Q: What surface of the target does this nanobody cover?

A: It covers a patch of helix, strand and loop on an ASCH domain-containing protein from Enterobacterales, where nonpolar side chains lie beside charged ones. All structures and outcomes here are computer predictions, with no laboratory measurement behind them.

Q: The target sequence is: MKEILISIKPKYISQILKGNKTIELRKKVGRFFMPNAEIYLYSSSPVKALVAKARIKDVEKVTLKDLNERKADILKAACISEDDFDVYYNGCDSSYLIYLEGVVLFERPLSLAELRHYGFTPPQSFCYLDNELHSFLVAEGLI

The starting binder, numbered sequentially rather than by an antibody scheme, is: QVQLVESGGGLVQPGRSLRLSCAASGYTLSGQELAWYRQAPGKQRELVASIDRYGSGNYADSVKGRFTISRDNGKNTVYLQMNSLKPEDTAVYYCNVLFRDYWGQGTQVTVSS

Folding the sequences together gives this model.
């Protein structure tokens, strides 16, 4: 099982940490997006730091019909505005709902400058954690 | 107990500058990523700038090139230099240890002619 690193805007990271945002919305996922997968949260600009980890509770593929029927509940659980939701899903046939649990904020963030020493490049959406970065996180006592 | 105390706000004309300070007690800022947030009337609190433990700053697009975040670990203090202030910068400004639930009362910045 590969560990996942996902890029999320700081405002949504804040909502995850408060327990308000329990679902992450993605148009596409990778092969290893499955229940019990470890997922690391990289906060994008302006923060640019690895800040937390969570666990995938479940991954649900849904049609546009399902999205529209459940829209109010999805907007609430994903902490996304109706306008942002409509823009994101314009022209889409389906989506993935990634259910998050077990969220843990790191004792301190790891800045992009630190992460680059281990060959890290911020992904546009997600990447898989390589062995060197994993070992660094262990050595820092973060995992 | 952790306390964050923001200062340096005020009423200024557009185009002027202010320097905000935030002093921490009960918590050591060294080694942490620090942030400034602002909250305008009727709006949600938004991240303005952050600074890593090595002093590298990152900024929201709305303030990039005008604001500079800095830190003095010896004084356990984080700063926000705000240049070329605009009316849309009017807000209460809060410092924060990034993603921690440590908030002070904030300092009011009002930019008006």
């Amino acid at each position: 099982m590969k560990e996942i690193l996902i890029s999320i805007k700081p405002k949504y990271i804040s909502q995850i940490l408060k327990g308000n945002k329990t679902i992450e919305l993605r148009k596409k996922v990778g092969r290893f997006f499955m229940p019990n997968a470890e997922i690391y949260l990289y906060s994008s600009s302006p923060v640019k730091a690895l800040v937390a980890k969570a666990r995938i509770k479940d991954v649900e593929k849904v049609t546009l019909k399902d999205l529209n029927e459940r829209k109010a509940d999805i907007l609430k659980a994903a902490c996304i505005s109706e306008d942002d939701f409509d823009v994101y899903y314009n022209g889409c046939d389906s989506s993935y709902l990634i259910y998050l649990e077990g969220v843990v904020l790191f004792e301190r963030p790891l800045s992009l400058a630190e992460l680059r020493h281990y060959g890290f490049t911020p992904p546009q959406s997600f990447c898989y954690l390589d062995n060197e970065l994993h070992s660094f996180l262990v050595a820092e006592g973060l995992i | 107990q952790v306390q964050l105390v923001e200062s340096g706000g005020g009423l200024v004309q557009p185009g002027r500058s202010l320097r905000l300070s935030c002093a921490a007690s009960g918590y050591t800022l060294s080694g942490q990523e620090l942030a400034w947030y602002r909250q305008a009337p009727g709006k949600q609190r938004e991240l303005v700038a952050s600074i890593d433990r090595y002093g590298s700053g990152n900024y929201a697009d709305s303030v990039k090139g005008r604001f500079t975040i800095s830190r003095d670990n010896g004084k356990n203090t984080v700063y926000l230099q705000m240049n070329s202030l605009k009316p849309e910068d009017t807000a209460v400004y809060y410092c924060n240890v990034l993603f921690r639930d440590y908030w002070g009362q904030g300092t009011q910045v009002t930019v008006s002619s």

The binder's D52, in CDR2, hydrogen-bonds to the target's S111. How does binding shift, if at all, with D to S at position 52?

A: Predicted binding shifts downward, and the mutant has no reliable placement. Serine may be too short to keep that bond.

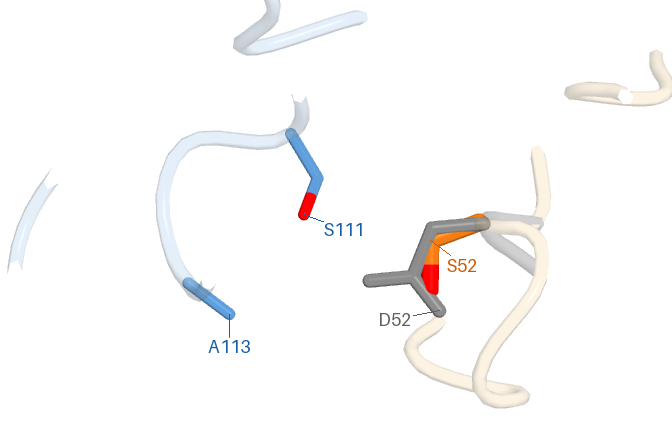
D to S at position 52, overlaid on the earlier pose, with the old side chain gray, the new orange, and target S111 and A113 blue. Here and below, any dashes link polar atoms that lie close in one sampled model; the text counts only contacts that most of the models share.

Q: Binder G31 in CDR1 grazes target R108, while N58 in CDR2 rests against target P46 and K48. Evaluate G to A at position 31 with N to S at position 58.

A: Predicted affinity decreases. The pose is uncertain, and neither substitution can be blamed alone.

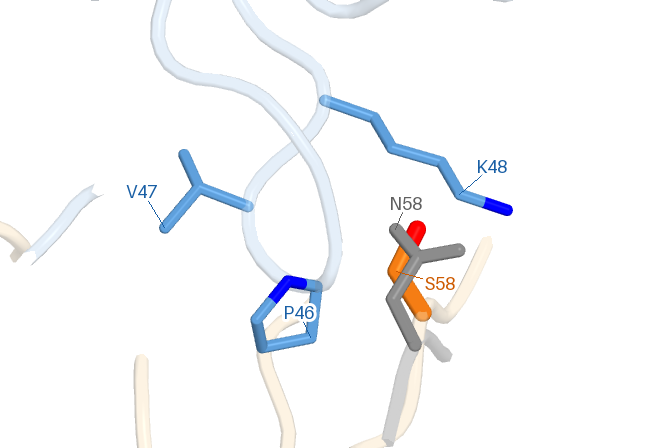
N to S at position 58, near target P46, V47 and K48.

Q: Binder R53 in CDR2 forms a salt bridge with target E114 but sits near the target's positive R108. Does R to K at position 53 weaken binding?

A: Yes, it is predicted to be weaker, with no dependable pose. Lysine keeps the charge, so arginine's reach or shape may matter.

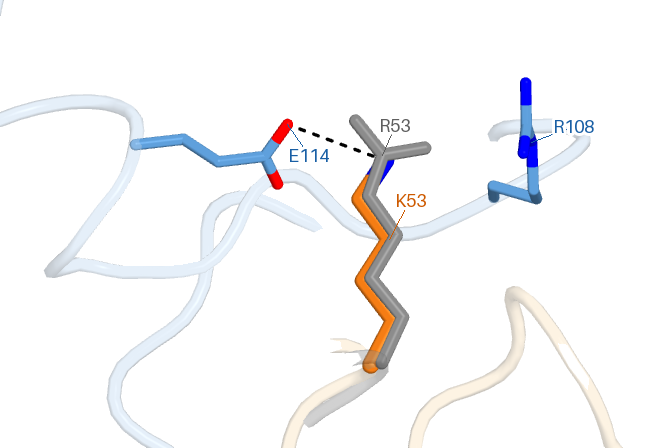
R to K at position 53, near target R108 and E114.

Q: Binder L98 in CDR3 leans on target V47. Is L to N at position 98 neutral?

A: No, it is predicted to be detrimental. The new contacts are unclear, but a polar amide probably suits valine poorly.

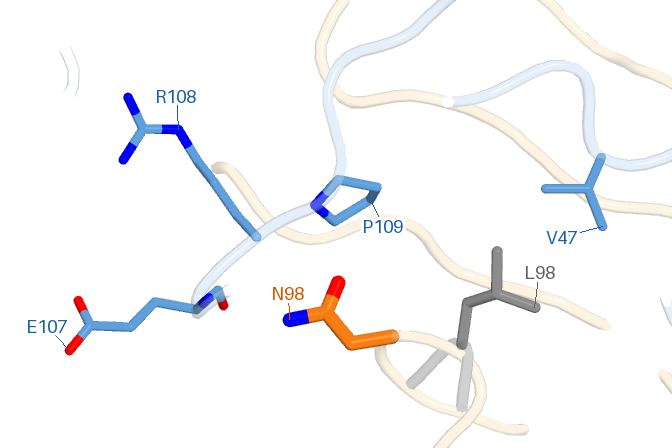
L to N at position 98, overlaid on the earlier pose near target V47 and P109.

Q: Binder Q32 in CDR1 skims target E107, R108 and P109, and Y59 in CDR2 skims target S45 and P46. With Q to H at position 32 and Y to D at position 59, is affinity lost or gained?

A: The mutant gains predicted affinity and becomes the running best. H32 only brushes E107, and D59 only brushes P46, which explains little. A new hydrogen bond from binder Y54 to target E114 may contribute.

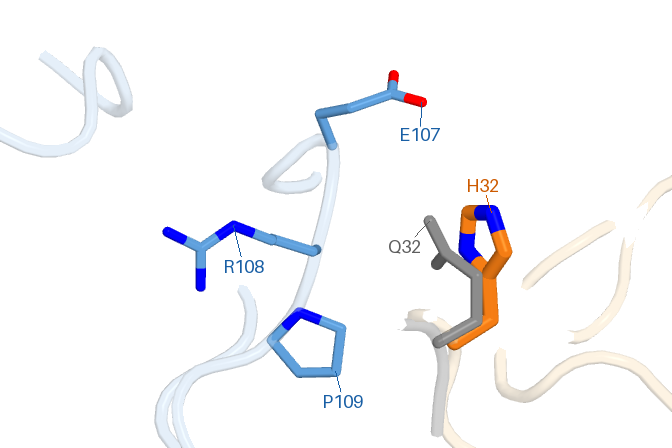
Q to H at position 32, near target E107, R108 and P109.

Q: Binder H32 has just that light contact, while F99 in CDR3 nestles among target I13, L17, S43, V51 and L105. How does binding shift with H to R at position 32 and F to Y at position 99?

A: It shifts upward in the prediction, and both substitutions carry forward. R32 forms a salt bridge with target E107 and hydrogen-bonds to its backbone, despite nearby R108. Y99 keeps the pocket contacts, adds target S14, and hydrogen-bonds to S43 and the P10 backbone. Binder S50 loses its bond to the target's P46 backbone. Either substitution could account for the gain.

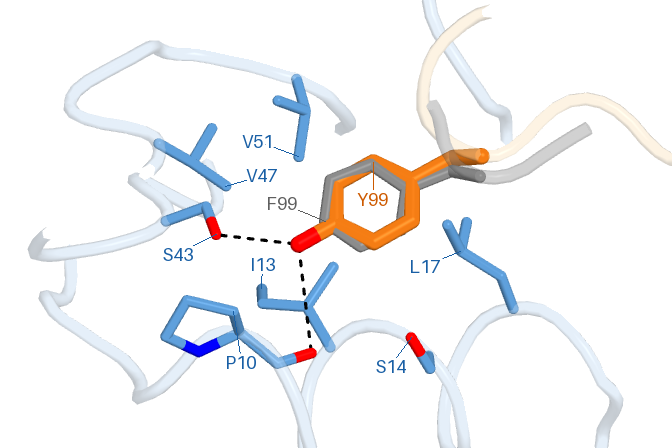
F to Y at position 99, among target P10, I13, L17 and S43.

Q: Binder G31 still grazes target R108, and Y99 now fills that pocket. Evaluate G to L at position 31 with Y to S at position 99.

A: Computed affinity decreases sharply, and no trustworthy pose emerges. Serine probably leaves the pocket empty, though L31 may also cost something.

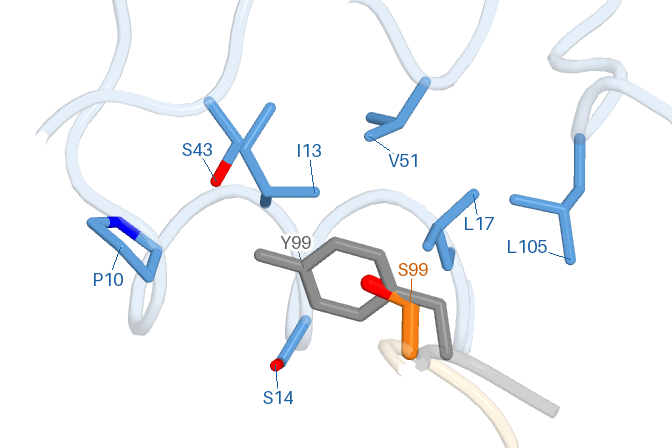
Y to S at position 99, overlaid on the earlier pose near target I13, L17 and S43.

Q: Does Y to M at position 99 alone, replacing the binder's ring in that pocket, weaken binding?

A: Yes, it is predicted to be far weaker, with the placement unresolved. Nonpolar character seems insufficient, since methionine has it but lacks the flat ring and hydroxyl.

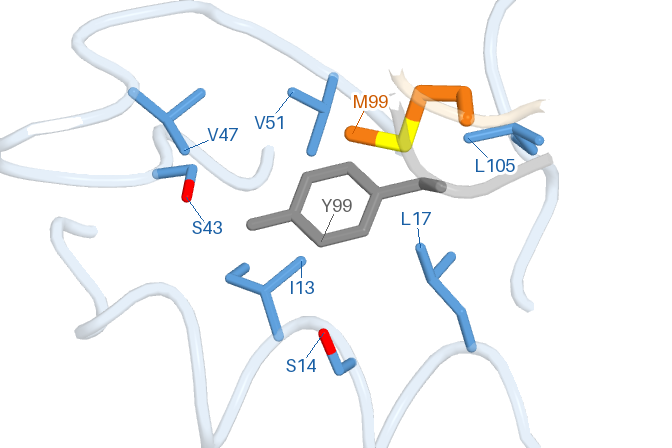
Y to M at position 99, among target I13, S43, V51 and L105.

Q: Binder G31 lies at the edge of target R108, and R32 pairs with target E107. Is G to F at position 31 with R to Y at position 32 neutral?

A: No, the modelled effect is detrimental. F31 hardly reaches R108, Y32 lies against it without bonding to E107, and binder E33 loses contact with target P109. The missing salt bridge is a plausible cause.

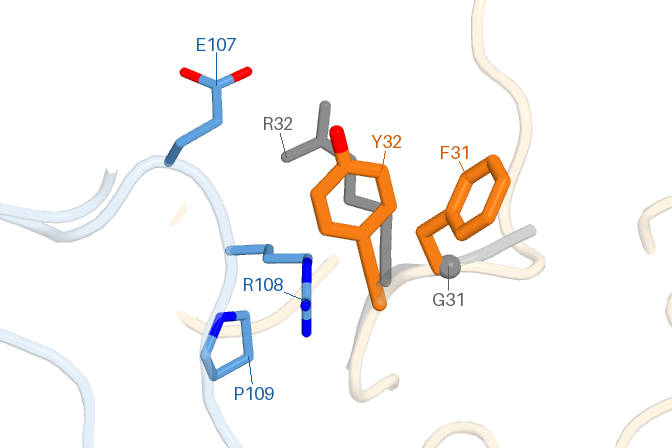
G to F at position 31 and R to Y at position 32, near target E107, R108 and P109.

Q: In CDR2, binder Y54 hydrogen-bonds to target E114, and N58 to the target's P46 backbone. Does Y to T at position 54 with N to M at position 58 lose or gain affinity?

A: It loses predicted affinity. T54 makes no lasting contact, and M58 still touches target P46 and K48 but lacks the hydrogen bond. Either loss could matter.

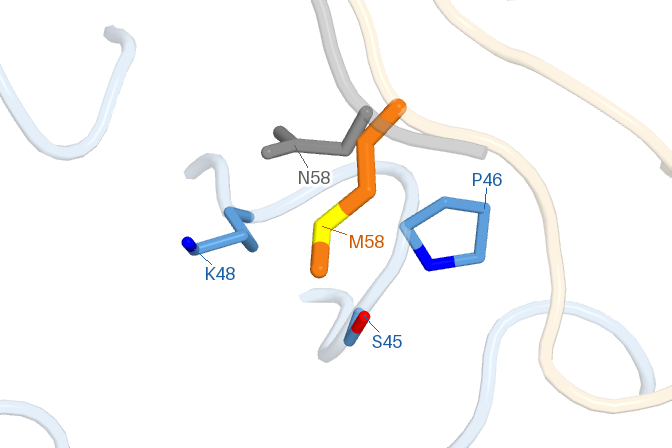
N to M at position 58, near target S45, P46 and K48.

Q: Binder R32 and R53 form salt bridges with target E107 and E114, respectively. How does binding shift with R to E at position 32 and R to S at position 53?

A: Modelled binding shifts downward. Neither new residue holds a steady contact, and binder E33, S50 and R100 lose packing, although S50 regains its bond to target P46. Losing both salt bridges probably outweighs any relief from repulsion by target R108.

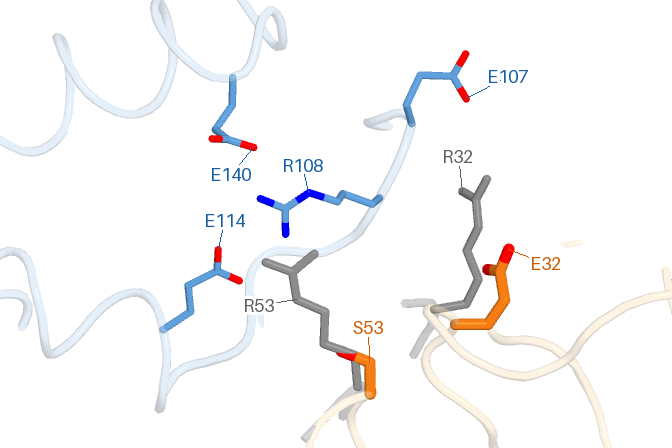
R to E at position 32 and R to S at position 53, near target E107, R108 and E114.

Q: Binder L98 meets target V47, and Y99 occupies the pocket by target S43. Evaluate L to F at position 98 with Y to W at position 99.

A: Expected affinity decreases greatly, and the pose is unreliable. One or both larger rings may not fit.

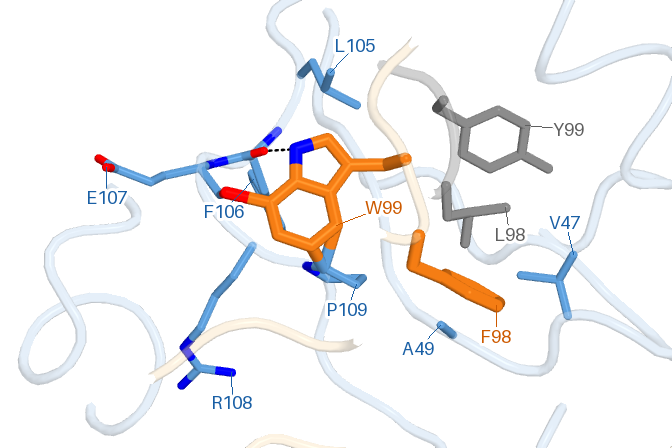
L to F at position 98 and Y to W at position 99, near target V47, A49 and L105.

Q: Binder N58 sits against target P46 and K48, bonding to the P46 backbone. Does N to W at position 58 make a weaker binder?

A: Yes, a much weaker one in the prediction, with no settled placement. Tryptophan may crowd this loop and forfeit the bond.

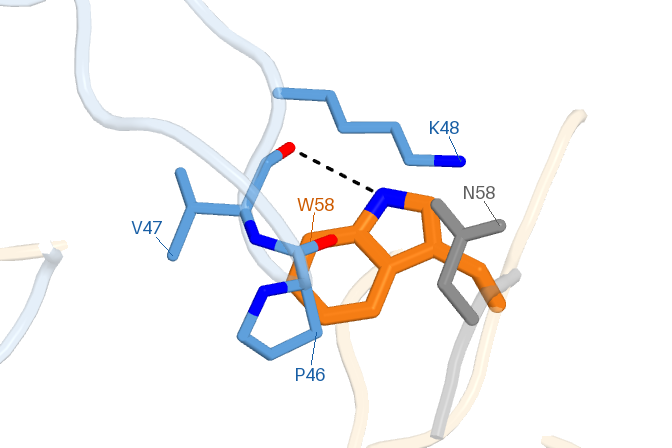
N to W at position 58, near target P46, V47 and K48.

Q: Binder R32 pairs with target E107, while D59 only brushes target P46. Is R to Y at position 32 with D to I at position 59 neutral?

A: No, it is predicted to be highly detrimental, and its contacts are uncertain. Both mutants carrying Y32 fall behind, which suggests the salt bridge matters, though neither isolates it.

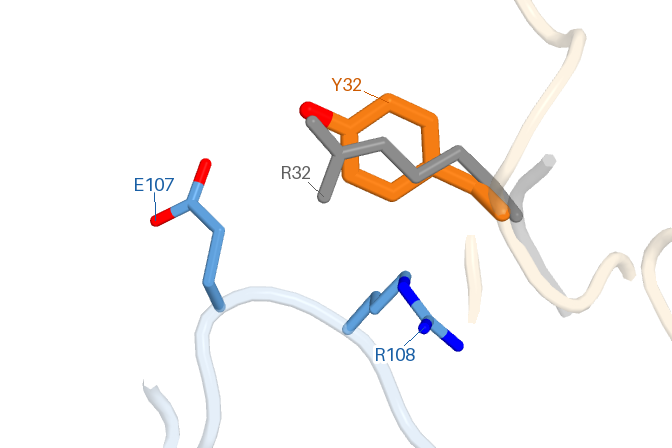
R to Y at position 32, near target E107 and R108.

Q: Binder R53 pairs with target E114, and Y99 bonds within the pocket. Is affinity lost or gained with R to M at position 53 and Y to V at position 99?

A: Much predicted affinity is lost, leaving no credible pose. Methionine cannot form the salt bridge, and valine is probably too short for the pocket.

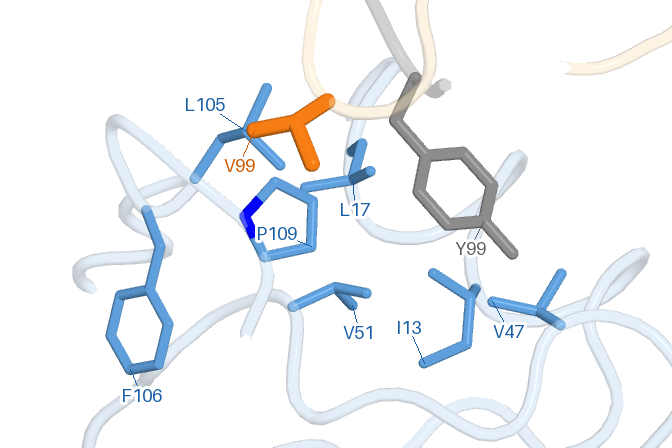
Y to V at position 99, overlaid on the earlier pose near target I13, L17 and V51.

Q: Binder Y54 bonds to target E114, and Y99 to target S43 and P10. How does binding shift with Y to T at position 54 and Y to N at position 99?

A: Computed binding shifts far downward, and the mutant cannot be placed with confidence. These smaller polar residues likely lack the tyrosines' reach and packing surface.

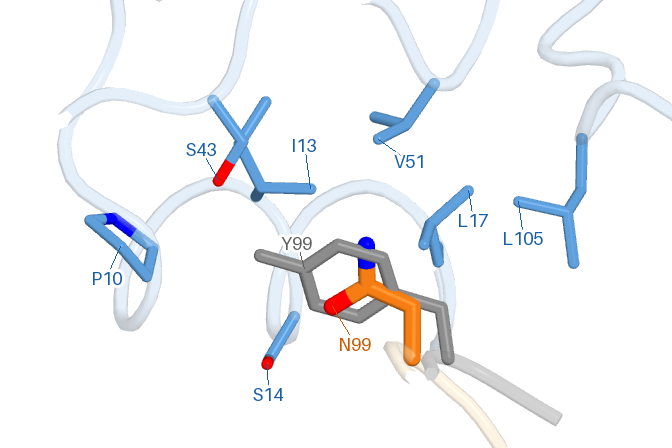
Y to N at position 99, overlaid on the earlier pose near target P10, I13 and S43.

Q: Binder E33 in CDR1 rests on target P109. Evaluate E to F at position 33.

A: Predicted affinity increases, making this mutant the running best. F33 contacts target A49, P109 and S111. Binder R53 gains a hydrogen bond to the P109 backbone, and R32 no longer sits close to target R108. A ring probably suits this largely nonpolar patch better than a carboxylate.

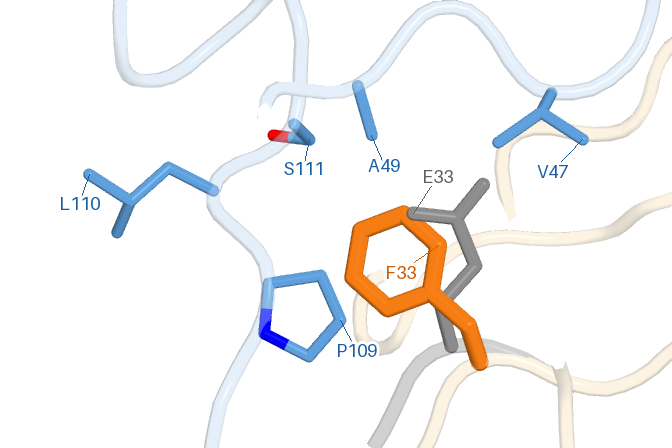
E to F at position 33, near target A49, P109 and S111.

Q: Which design is best overall?

A: The one combining Q to R at position 32, E to F at position 33, Y to D at position 59 and F to Y at position 99. It is predicted to bind far better than the start, with a confidently modelled interface.

Its sequence is: QVQLVESGGGLVQPGRSLRLSCAASGYTLSGRFLAWYRQAPGKQRELVASIDRYGSGNDADSVKGRFTISRDNGKNTVYLQMNSLKPEDTAVYYCNVLYRDYWGQGTQVTVSS

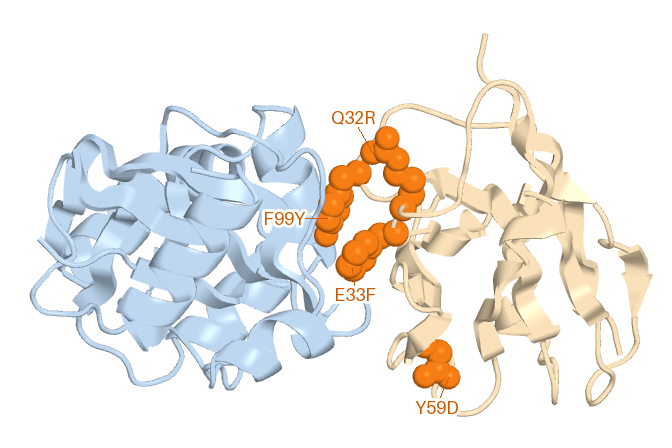
The final complex, with the target pale blue, the binder pale orange and side chains that differ from the start as orange spheres.

Q: What does this target want from a binder?

A: The predictions favor tyrosine at binder position 99, with its ring among target I13, L17, V51 and L105 and its hydroxyl reaching S43. They also favor nonpolar side chains nearby on the binder: leucine at 98 against target V47, and phenylalanine at 33 over target P109, the only gain traced to a single substitution.

Around these, they favor arginines at binder positions 32 and 53, facing target E107 and E114. They also favor keeping binder D52 by target S111, Y54 by E114 and N58 by the P46 backbone, though positions 32 and 54 only ever change alongside another.

They argue against losing the ring at 99, enlarging 98 and 99 together, placing tryptophan at 58, or giving up the salt bridges. Even the conservative lysine at 53 is expected to weaken binding.